Target, Peptidase M15A C-terminal domain-containing protein: MVNWKYVKYFKPEEFDDPLYPGSGRLIDGVLLYMLVRLREETGWPIRPHHEVGGCVDVDGSHGHAENSYHLLENGAMAVDFHFITTASFREQFYAVCNAGFPGIGVYQDWAHPGFHVDRRPKNRTQIWKRENGKYIYILR

Starting nanobody, numbered sequentially rather than by an antibody scheme: EVQLQASGGGLVQAGGSLRLSCAASRSLFEFNALGWYRQAPGKQRELVASILLHDFLHYPDSVKGRFAISRDNAENTVYLQMNSLKPEDTAVYYCNTKDPDAQRFWGQGTQVTVSS

Folding the sequences together gives this model.
């Protein structure tokens, strides 16, 4: 379990399942440190999408499939977020790729354009984007 | 491969108690989730209790306060203590586990029948 006393830039409530206050502290620790490093290396604040169920999902009530890495039973190894930055979306994408997440989803069509990142097993590495309602796989 | 052996079902009067057991062929520490589900005739299988990562316990409202899930890591066994049983708890009860790769493994079911 993460020792939140030593975590920079983030508090556990930023990852809460909105139906289960306190659940955000159960986020995967390696994923969290990858986000901390991403924040530190870019200097761009990161805003997790916890209020819409885009971080920890305790019971699957936020529209995630049974094999989603957002689910607590699958390790809570995924976060949806956006940056607060004036950097181009292309620059943001390259920064996310450079951080080394094995799962990356690119969502320019969100209200706050941003990214899904996860720690799926490396033999299942995927990078995708969504355009006009269609998923396009950049790496599979 | 995981083998799960569920037991402890039977016939009980309303208001009574039963304790179900599920022995696993591997260490319970290998799994992200340990759970009990039930299925009544003509209905879909539904969750009744789970132990999630970091011993987070989850119960649907229909059994909350009456059922308790637990585990014995030394014996690789998951338990379901069922109290204040009602006729609507009549079902086949299944245990399962979920590994880090999100694969779910199911045990054989055990019949629980609650008479009025």
């Amino acid at each position: 379990m993460v020792n939140w006393k030593y975590v920079k830039y983030f508090k556990p409530e930023e990852f809460d399942d909105p139906l289960y206050p306190g659940s955000g502290r159960l986020i995967d620790g390696v994923l969290l440190y990858m986000l901390v490093r991403l924040r530190e290396e870019t200097g761009w604040p990161i805003r997790p999408h916890h209020e819409v169920g885009g971080c920890v999902d305790v019971d699957g009530s936020h529209g995630h499939a049974e094999n989603s890495y957002h689910l607590l039973e699958n390790g809570a190894m995924a976060v949806d977020f956006h940056f607060i930055t004036t950097a181009s979306f292309r620059e943001q994408f390259y920064a996310v790729c450079n951080a080394g997440f094995p799962g990356i989803g690119v969502y320019q069509d969100w209200a706050h354009p941003g990214f899904h990142v996860d720690r799926r097993p490396k033999n299942r590495t995927q990078i995708w984007k969504r355009e006009n309602g269609k998923y396009i796989y950049i790496l599979r | 491969e995981v083998q799960l052996q569920a037991s402890g079902g039977g016939l009980v009067q309303a208001g009574g108690s039963l304790r179900l057991s599920c022995a696993a062929s591997r260490s319970l520490f290998e799994f992200n989730a340990l759970g009990w589900y039930r299925q009544a005739p003509g209905k879909q299988r539904e969750l009744v209790a789970s132990i999630l990562l970091h011993d987070f316990l989850h119960y649907p409202d229909s059994v909350k306060g009456r059922f308790a899930i637990s585990r014995d890591n030394a014996e690789n066994t998951v338990y379901l203590q069922m109290n204040s049983l009602k006729p609507e708890d009549t079902a086949v009860y299944y245990c399962n586990t979920k590994d880090p790769d999100a694969q779910r493994f199911w045990g054989q079911g055990t019949q629980v029948t609650v008479s009025s």

Every structure and binding outcome described here is predicted by computation, and none has been measured in a laboratory.

## Step 1: Positions 53, 56 and 102

The binder takes valine in place of Leu53, tyrosine in place of Phe56 and proline in place of Ala102. In CDR2, Leu53 rests against target Leu72 and Gly75, and Phe56 against target Leu26, Val58 and Leu72. Ala102, in CDR3, meets target Asn67.

The variant is expected to be a much weaker binder, so the starting sequence remains the working design. No reliable bound structure emerges to show which substitution is responsible.

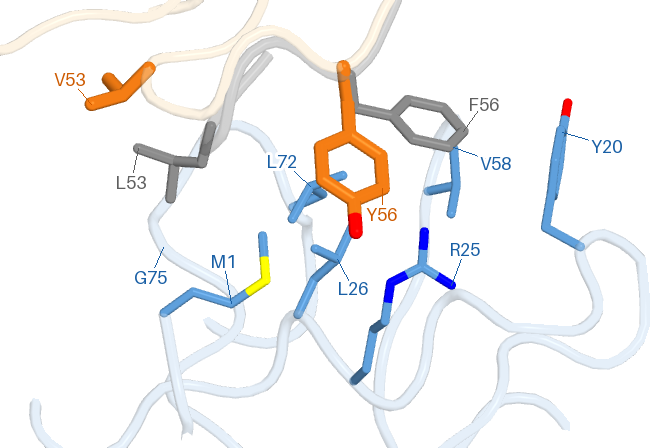
Tyrosine in place of Phe56 and valine in place of Leu53, overlaid on the earlier pose, with old side chains gray, new ones orange and target residues, including Leu26, Val58 and Leu72, blue. In every panel, a dashed line is a polar contact in that particular model; a bond that most other predictions lack is treated as absent in the text.

## Step 2: Positions 29, 54 and 58

This step puts aspartate in place of Phe29, tyrosine in place of His54 and alanine in place of His58. Phe29, in CDR1, has no lasting target contact. In CDR2, His54 lies against target Met1 and Leu26, and His58 grazes target Tyr20 and Asp59.

The combination is computed to be unfavorable and is dropped. Its placement on the target is uncertain, leaving the loss unexplained.

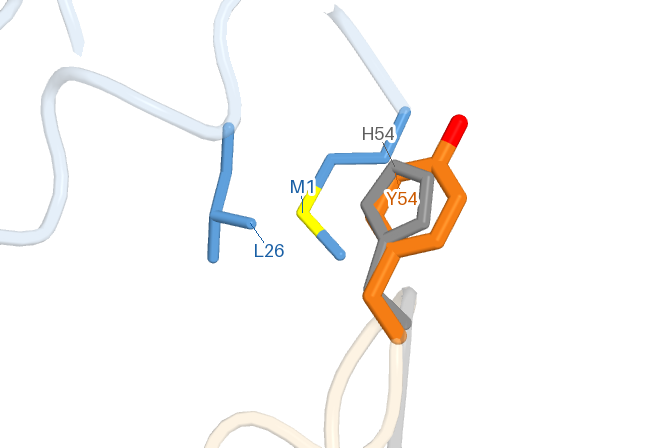
Tyrosine in place of His54, beside target Met1 and Leu26.

## Step 3: Positions 29, 53 and 102

Serine in place of Phe29 accompanies valine in place of Leu53 and proline in place of Ala102. Phe29 has no steady partner, Leu53 touches target Leu72 and Gly75, and Ala102 touches target Asn67.

This variant is expected to be a much stronger binder and becomes the working design. Ser29 makes no steady contact and Val53 keeps only Leu72, but Pro102 reaches target Asn67, Tyr69 and Asn74. Binder Lys98 adds packing against Asn74, and binder Asp101 gains a backbone hydrogen bond to Tyr69.

Proline may hold CDR3 in a shape that fits this target loop. However, Val53 and Pro102 also appear in step 1, so their context matters and no single substitution earns the credit.

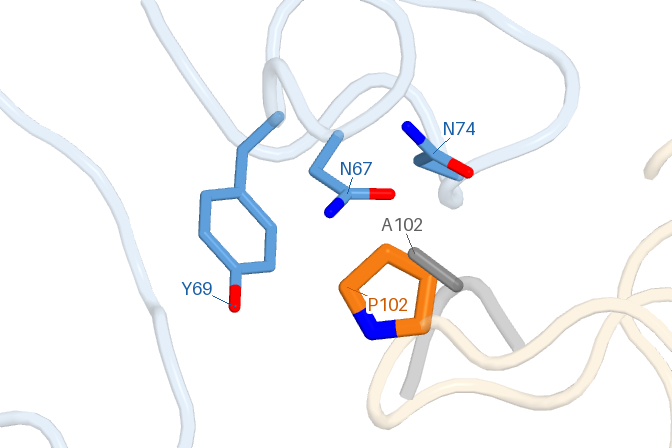
Proline in place of Ala102, with target Asn67, Tyr69 and Asn74.

## Step 4: Positions 32 and 56

The substitutions are proline in place of Asn32, a CDR1 residue that skims target Glu73, Asn74 and Gly75, and isoleucine in place of Phe56, which covers target Leu26, Val58 and Leu72.

The pair is computed to be strongly unfavorable and is not kept. The model offers no dependable complex, but proline may distort CDR1, or isoleucine may cover the hydrophobic patch less well than a broad ring.

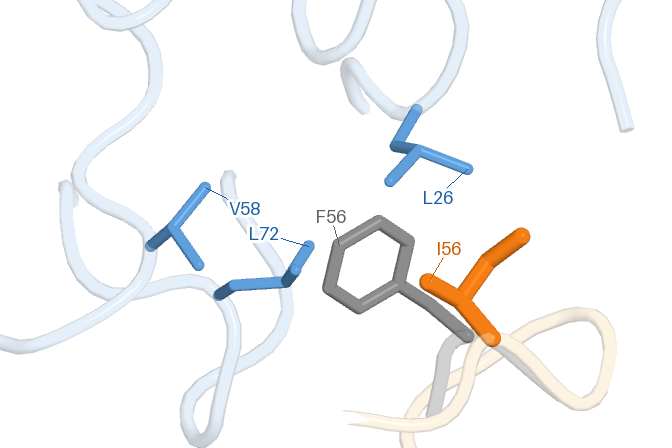
Isoleucine in place of Phe56, overlaid on the earlier pose near target Leu26, Val58 and Leu72.

## Step 5: Positions 52 and 54

CDR2 receives tyrosine in place of Leu52, which contacts target Leu72 and Glu73, and methionine in place of His54, which contacts target Met1 and Leu26.

Predicted binding is about the same, and the working design stands. Tyr52 keeps both partners, while Met54 keeps only Leu26. Binder Asn32 settles against target Asn74 and Gly75 as binder Val53 leaves Leu72, so gains and losses may cancel.

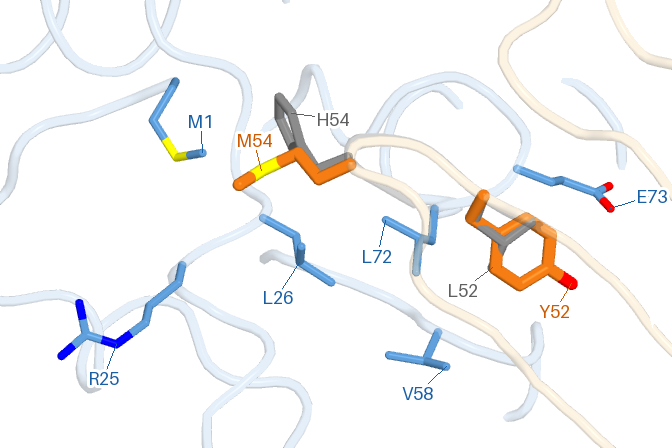
Tyrosine in place of Leu52 and methionine in place of His54, with target Met1, Leu26, Leu72 and Glu73.

## Step 6: Phenylalanine at 52, glutamine at 54

Next come phenylalanine in place of Leu52, beside target Leu72 and Glu73, and glutamine in place of His54, beside target Met1 and Leu26.

The change is computed to be roughly neutral and is not carried forward. Phe52 preserves leucine's contacts. Gln54 retains Leu26, loses Met1 and hydrogen bonds to the backbone of target Arg25. Binder Asn32 gains contact with target Asn74 and Gly75, including a hydrogen bond to the Asn74 backbone. These bonds may only repay the cost of taking polar groups out of water.

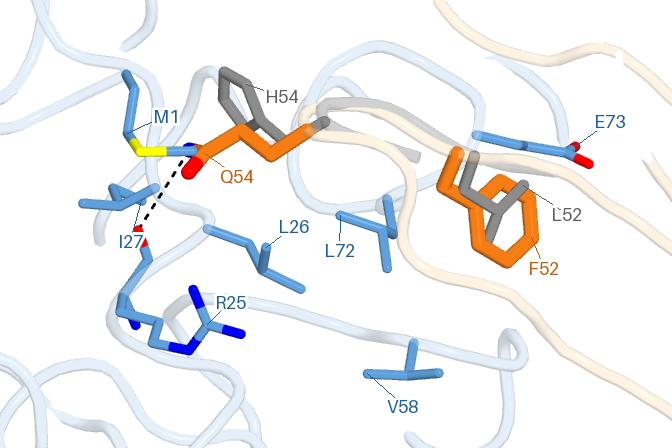
Glutamine in place of His54 and phenylalanine in place of Leu52, with target Arg25, Leu26, Leu72 and Glu73.

## Step 7: Glutamine at 52, phenylalanine at 54

Here glutamine in place of Leu52 changes the residue touching target Leu72 and Glu73, and phenylalanine in place of His54 changes the one touching target Met1 and Leu26.

A much weaker binder is expected, and the variant is set aside. It has no well-defined pose. Since leucine, tyrosine and phenylalanine all serve at 52, glutamine may be too polar for Leu72, though Phe54 could also be at fault.

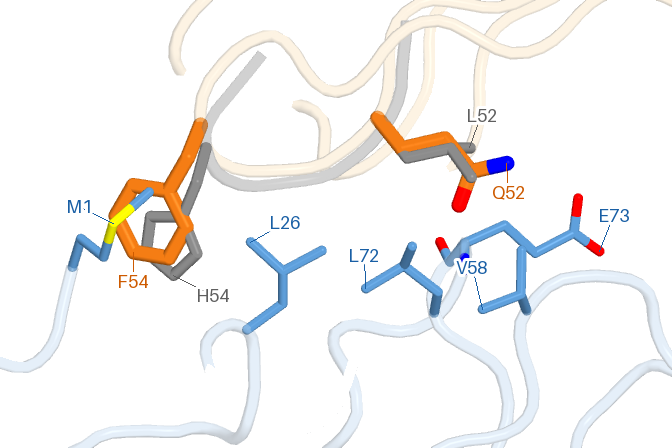
Glutamine in place of Leu52 and phenylalanine in place of His54, near target Met1, Leu26, Leu72 and Glu73.

## Step 8: Positions 52, 98 and 104

The binder gets arginine in place of Leu52, tyrosine in place of Lys98 and leucine in place of Arg104. Leu52 touches target Leu72 and Glu73. In CDR3, Lys98 forms a salt bridge with Glu73 and hydrogen bonds to target Asn74 and the Glu66 backbone, while Arg104 pairs with both glutamates.

Computed to be strongly unfavorable, the set is discarded. No trustworthy complex is available, but removing two positive partners of the acidic loop is a plausible cause.

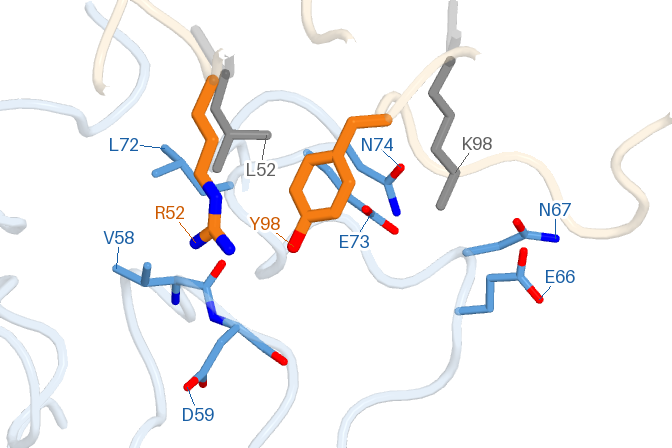
Tyrosine in place of Lys98 and arginine in place of Leu52, overlaid on the earlier pose with target Glu66, Leu72, Glu73 and Asn74.

## Step 9: Positions 53 and 102

This step tries leucine in place of Val53, which touches target Leu72, and glycine in place of Pro102, which touches target Asn67, Tyr69 and Asn74.

The result is expected to be a far weaker binder, so Val53 and Pro102 stay. The pose is unresolved; glycine may loosen CDR3, or leucine may fit less well. Ser29 is still present, so it seems insufficient to sustain the gain of step 3.

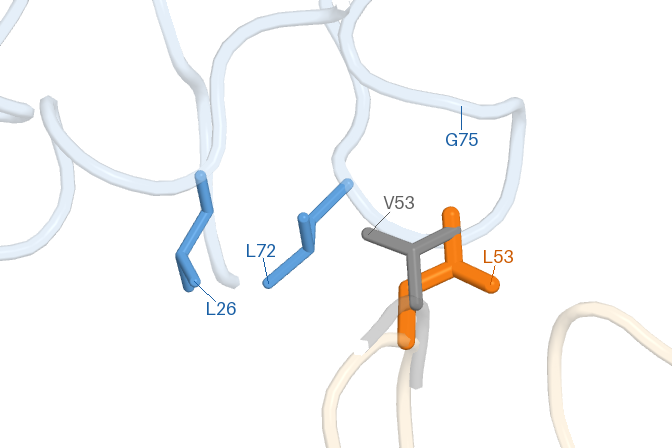
Leucine in place of Val53, with target Leu26, Leu72 and Gly75.

## Step 10: Positions 56, 58 and 104

The variant carries histidine in place of Phe56, leucine in place of His58 and methionine in place of Arg104. In the working design, Phe56 covers target Leu26, Val58 and Leu72, binder His58 leans on target Tyr20, and Arg104 pairs with target Glu66 and Glu73.

Together these are computed to be highly unfavorable, and none is kept. The model cannot place the binder reliably. A more polar ring at 56 and the lost charge at 104 are both suspects.

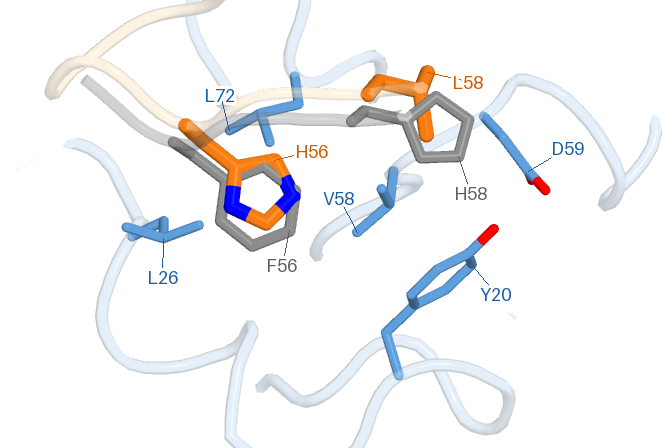
Histidine in place of Phe56 and leucine in place of His58, with target Tyr20, Leu26, Val58 and Leu72.

## Step 11: Positions 56 and 103

Tyrosine in place of Phe56 comes with arginine in place of Gln103. Phe56 sits on target Leu26, Val58 and Leu72, whereas Gln103, in CDR3, has no persistent target contact.

The variant is expected to be a stronger binder and becomes the working design. Tyr56 keeps the same partners and Arg103 gains none, so the contacts do not explain the improvement. Tyrosine preserves the aromatic ring, and extra positive charge may suit the acidic loop from a distance, but neither effect is isolated.

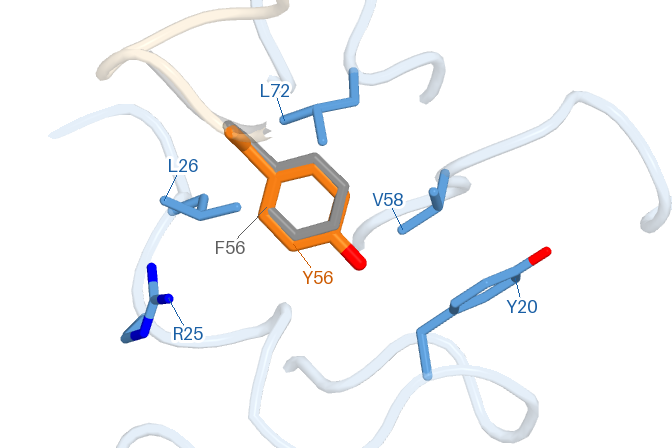
Tyrosine in place of Phe56, among target Tyr20, Arg25, Leu26, Val58 and Leu72.

## Step 12: Positions 52 and 102

The binder takes isoleucine in place of Leu52, which meets target Leu72 and Glu73, and isoleucine in place of Pro102, which meets target Asn67, Tyr69 and Asn74.

This pair is computed to be unfavorable and is left behind. Both isoleucines keep the old contacts, but binder Asp101 loses its backbone hydrogen bond to Tyr69 and its salt bridge with target Lys122. Proline's value may therefore lie in positioning its neighbor.

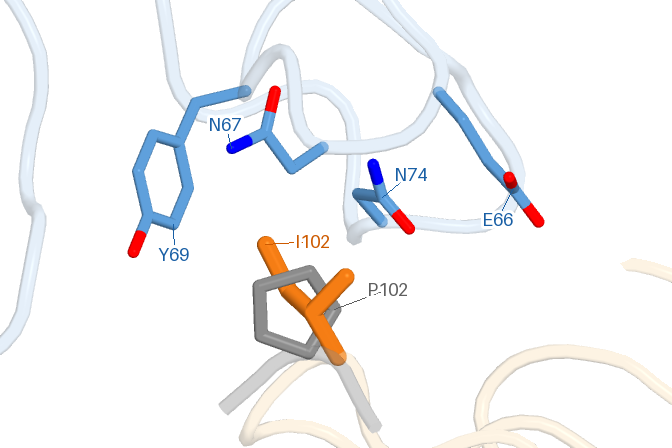
Isoleucine in place of Pro102, with target Glu66, Asn67, Tyr69 and Asn74.

## Step 13: Positions 58, 100 and 101

The substitutions are glycine in place of His58, isoleucine in place of Pro100 and glutamate in place of Asp101. His58 rests on target Tyr20, and Pro100 brushes target Tyr69, Met77 and Pro121. Asp101 has backbone hydrogen bonds to target Tyr69 and Lys122, plus a salt bridge with the latter.

The variant is expected to be a much weaker binder and is dropped. Gly58 loses Tyr20, Ile100 remains marginal, and Glu101 keeps only the bond to Tyr69. Glutamate carries the same charge as aspartate, so pairing with Lys122 probably depends on side-chain length or loop shape.

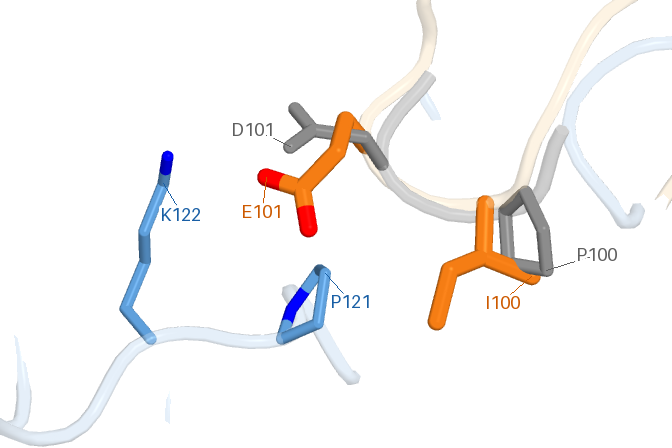
Glutamate in place of Asp101 and isoleucine in place of Pro100, beside target Pro121 and Lys122.

## Step 14: Positions 52, 53 and 58

CDR2 takes isoleucine in place of Leu52, proline in place of Val53 and tyrosine in place of His58. Leu52 touches target Leu72 and Glu73, Val53 shares Leu72, and His58 touches target Tyr20.

The set is computed to be very unfavorable, leaving the working design unchanged. No convincing pose results. Proline may strain the CDR2 backbone, though Ile52 also appears in the setback of step 12.

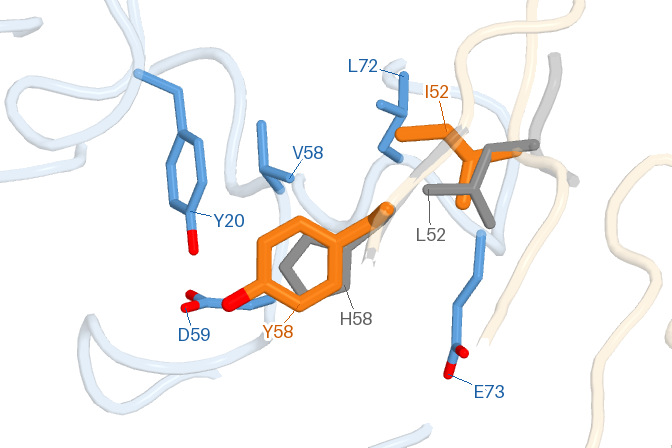
Tyrosine in place of His58 and isoleucine in place of Leu52, overlaid on the earlier pose with target Tyr20, Leu72 and Glu73.

## Step 15: Positions 52, 56 and 100

This step puts alanine in place of Leu52, serine in place of Tyr56 and valine in place of Pro100. Leu52 contacts target Leu72 and Glu73, Tyr56 covers target Leu26, Val58 and Leu72, and Pro100 grazes target Tyr69, Met77 and Pro121.

A far weaker binder is expected, and nothing is retained. The bound arrangement is uncertain, but shrinking both CDR2 side chains probably removes much of the packing around Leu72.

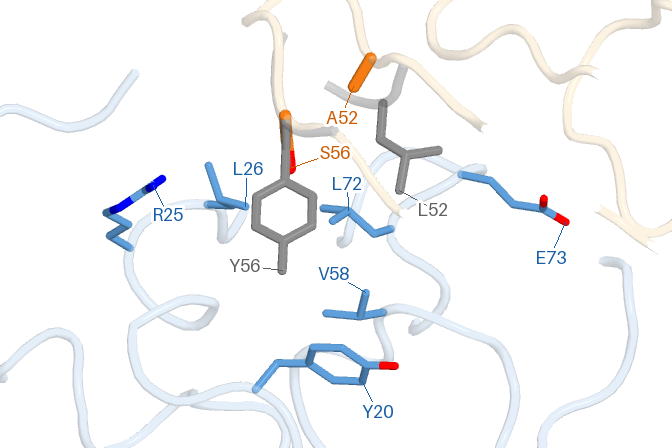
Serine in place of Tyr56 and alanine in place of Leu52, overlaid on the earlier pose with target Leu26, Val58, Leu72 and Glu73.

## Step 16: Positions 98 and 104

CDR3 receives histidine in place of Lys98, which engages target Glu66, Glu73 and Asn74, and lysine in place of Arg104, which forms salt bridges with both glutamates.

The pair is computed to be strongly unfavorable and is not adopted. Without a reliable complex, the reason is tentative: histidine is shorter than lysine and mostly uncharged, and lysine may span two carboxylates less readily than arginine.

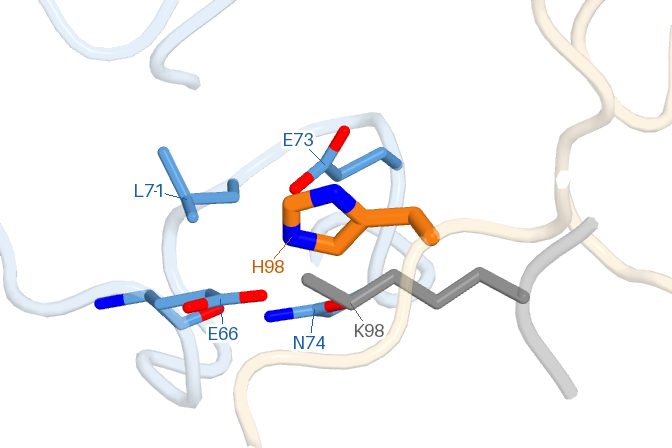
Histidine in place of Lys98, overlaid on the earlier pose near target Glu66, Glu73 and Asn74.

## Step 17: Positions 56 and 102

Phenylalanine in place of Tyr56 is paired with valine in place of Pro102. Tyr56 lies on target Leu26, Val58 and Leu72, and Pro102 on target Asn67, Tyr69 and Asn74.

This variant is expected to be a much weaker binder and is discarded. Both new residues keep those partners, but binder His58 leaves target Tyr20. Binder Asp101 gains a backbone hydrogen bond to target Arg124 while losing the one to Tyr69 and its salt bridge with target Lys122. The echo of step 12 suggests that proline organizes CDR3, although the missing hydroxyl at 56 may also matter.

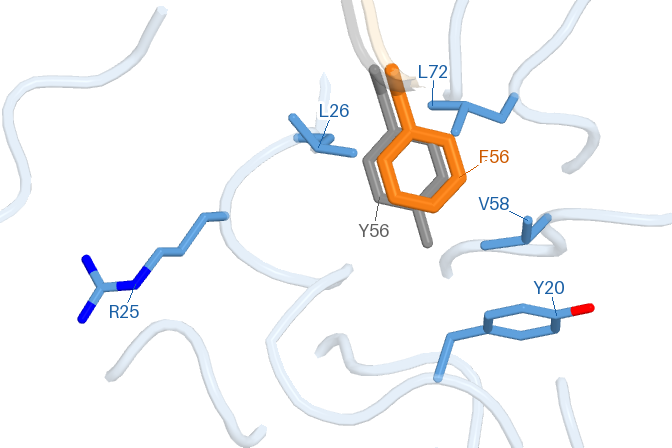
Phenylalanine in place of Tyr56, with target Tyr20, Leu26, Val58 and Leu72.

## The final design and what the predictions favor

The best design overall comes from step 11 and is expected to be a much stronger binder than the start. It carries Ser29, Val53, Tyr56, Pro102 and Arg103.

Final sequence: EVQLQASGGGLVQAGGSLRLSCAASRSLSEFNALGWYRQAPGKQRELVASILVHDYLHYPDSVKGRFAISRDNAENTVYLQMNSLKPEDTAVYYCNTKDPDPRRFWGQGTQVTVSS

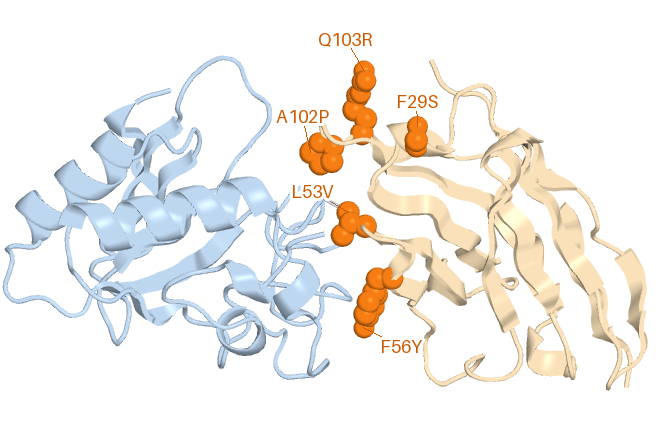
The whole final complex, with the target pale blue, the binder pale orange and side chains that differ from the start as orange spheres.

In CDR2, the predictions favor nonpolar cover for target Leu26, Val58 and Leu72. That means tyrosine or phenylalanine at binder position 56, valine at 53, and leucine or an aromatic residue at 52. Binder His58 adds contact with target Tyr20, while position 54 accepts methionine or glutamine alongside an aromatic 52.

In CDR3, they favor matched charges on a constrained loop: Lys98 and Arg104 facing target Glu66 and Glu73, Asp101 facing target Lys122, and Pro102 against target Asn67, Tyr69 and Asn74. Ser29 and Arg103 accompany predicted gains without steady contacts, so their roles remain open.

The predictions disfavor variants with alanine, isoleucine, glutamine or arginine at 52, with isoleucine, histidine or serine at 56, or with proline at 32 or 53. The same holds for replacing His58, Lys98, Pro100, Asp101, Pro102 or Arg104, even where charge is preserved. All these substitutions come in combinations, so the evidence against any one of them is indirect.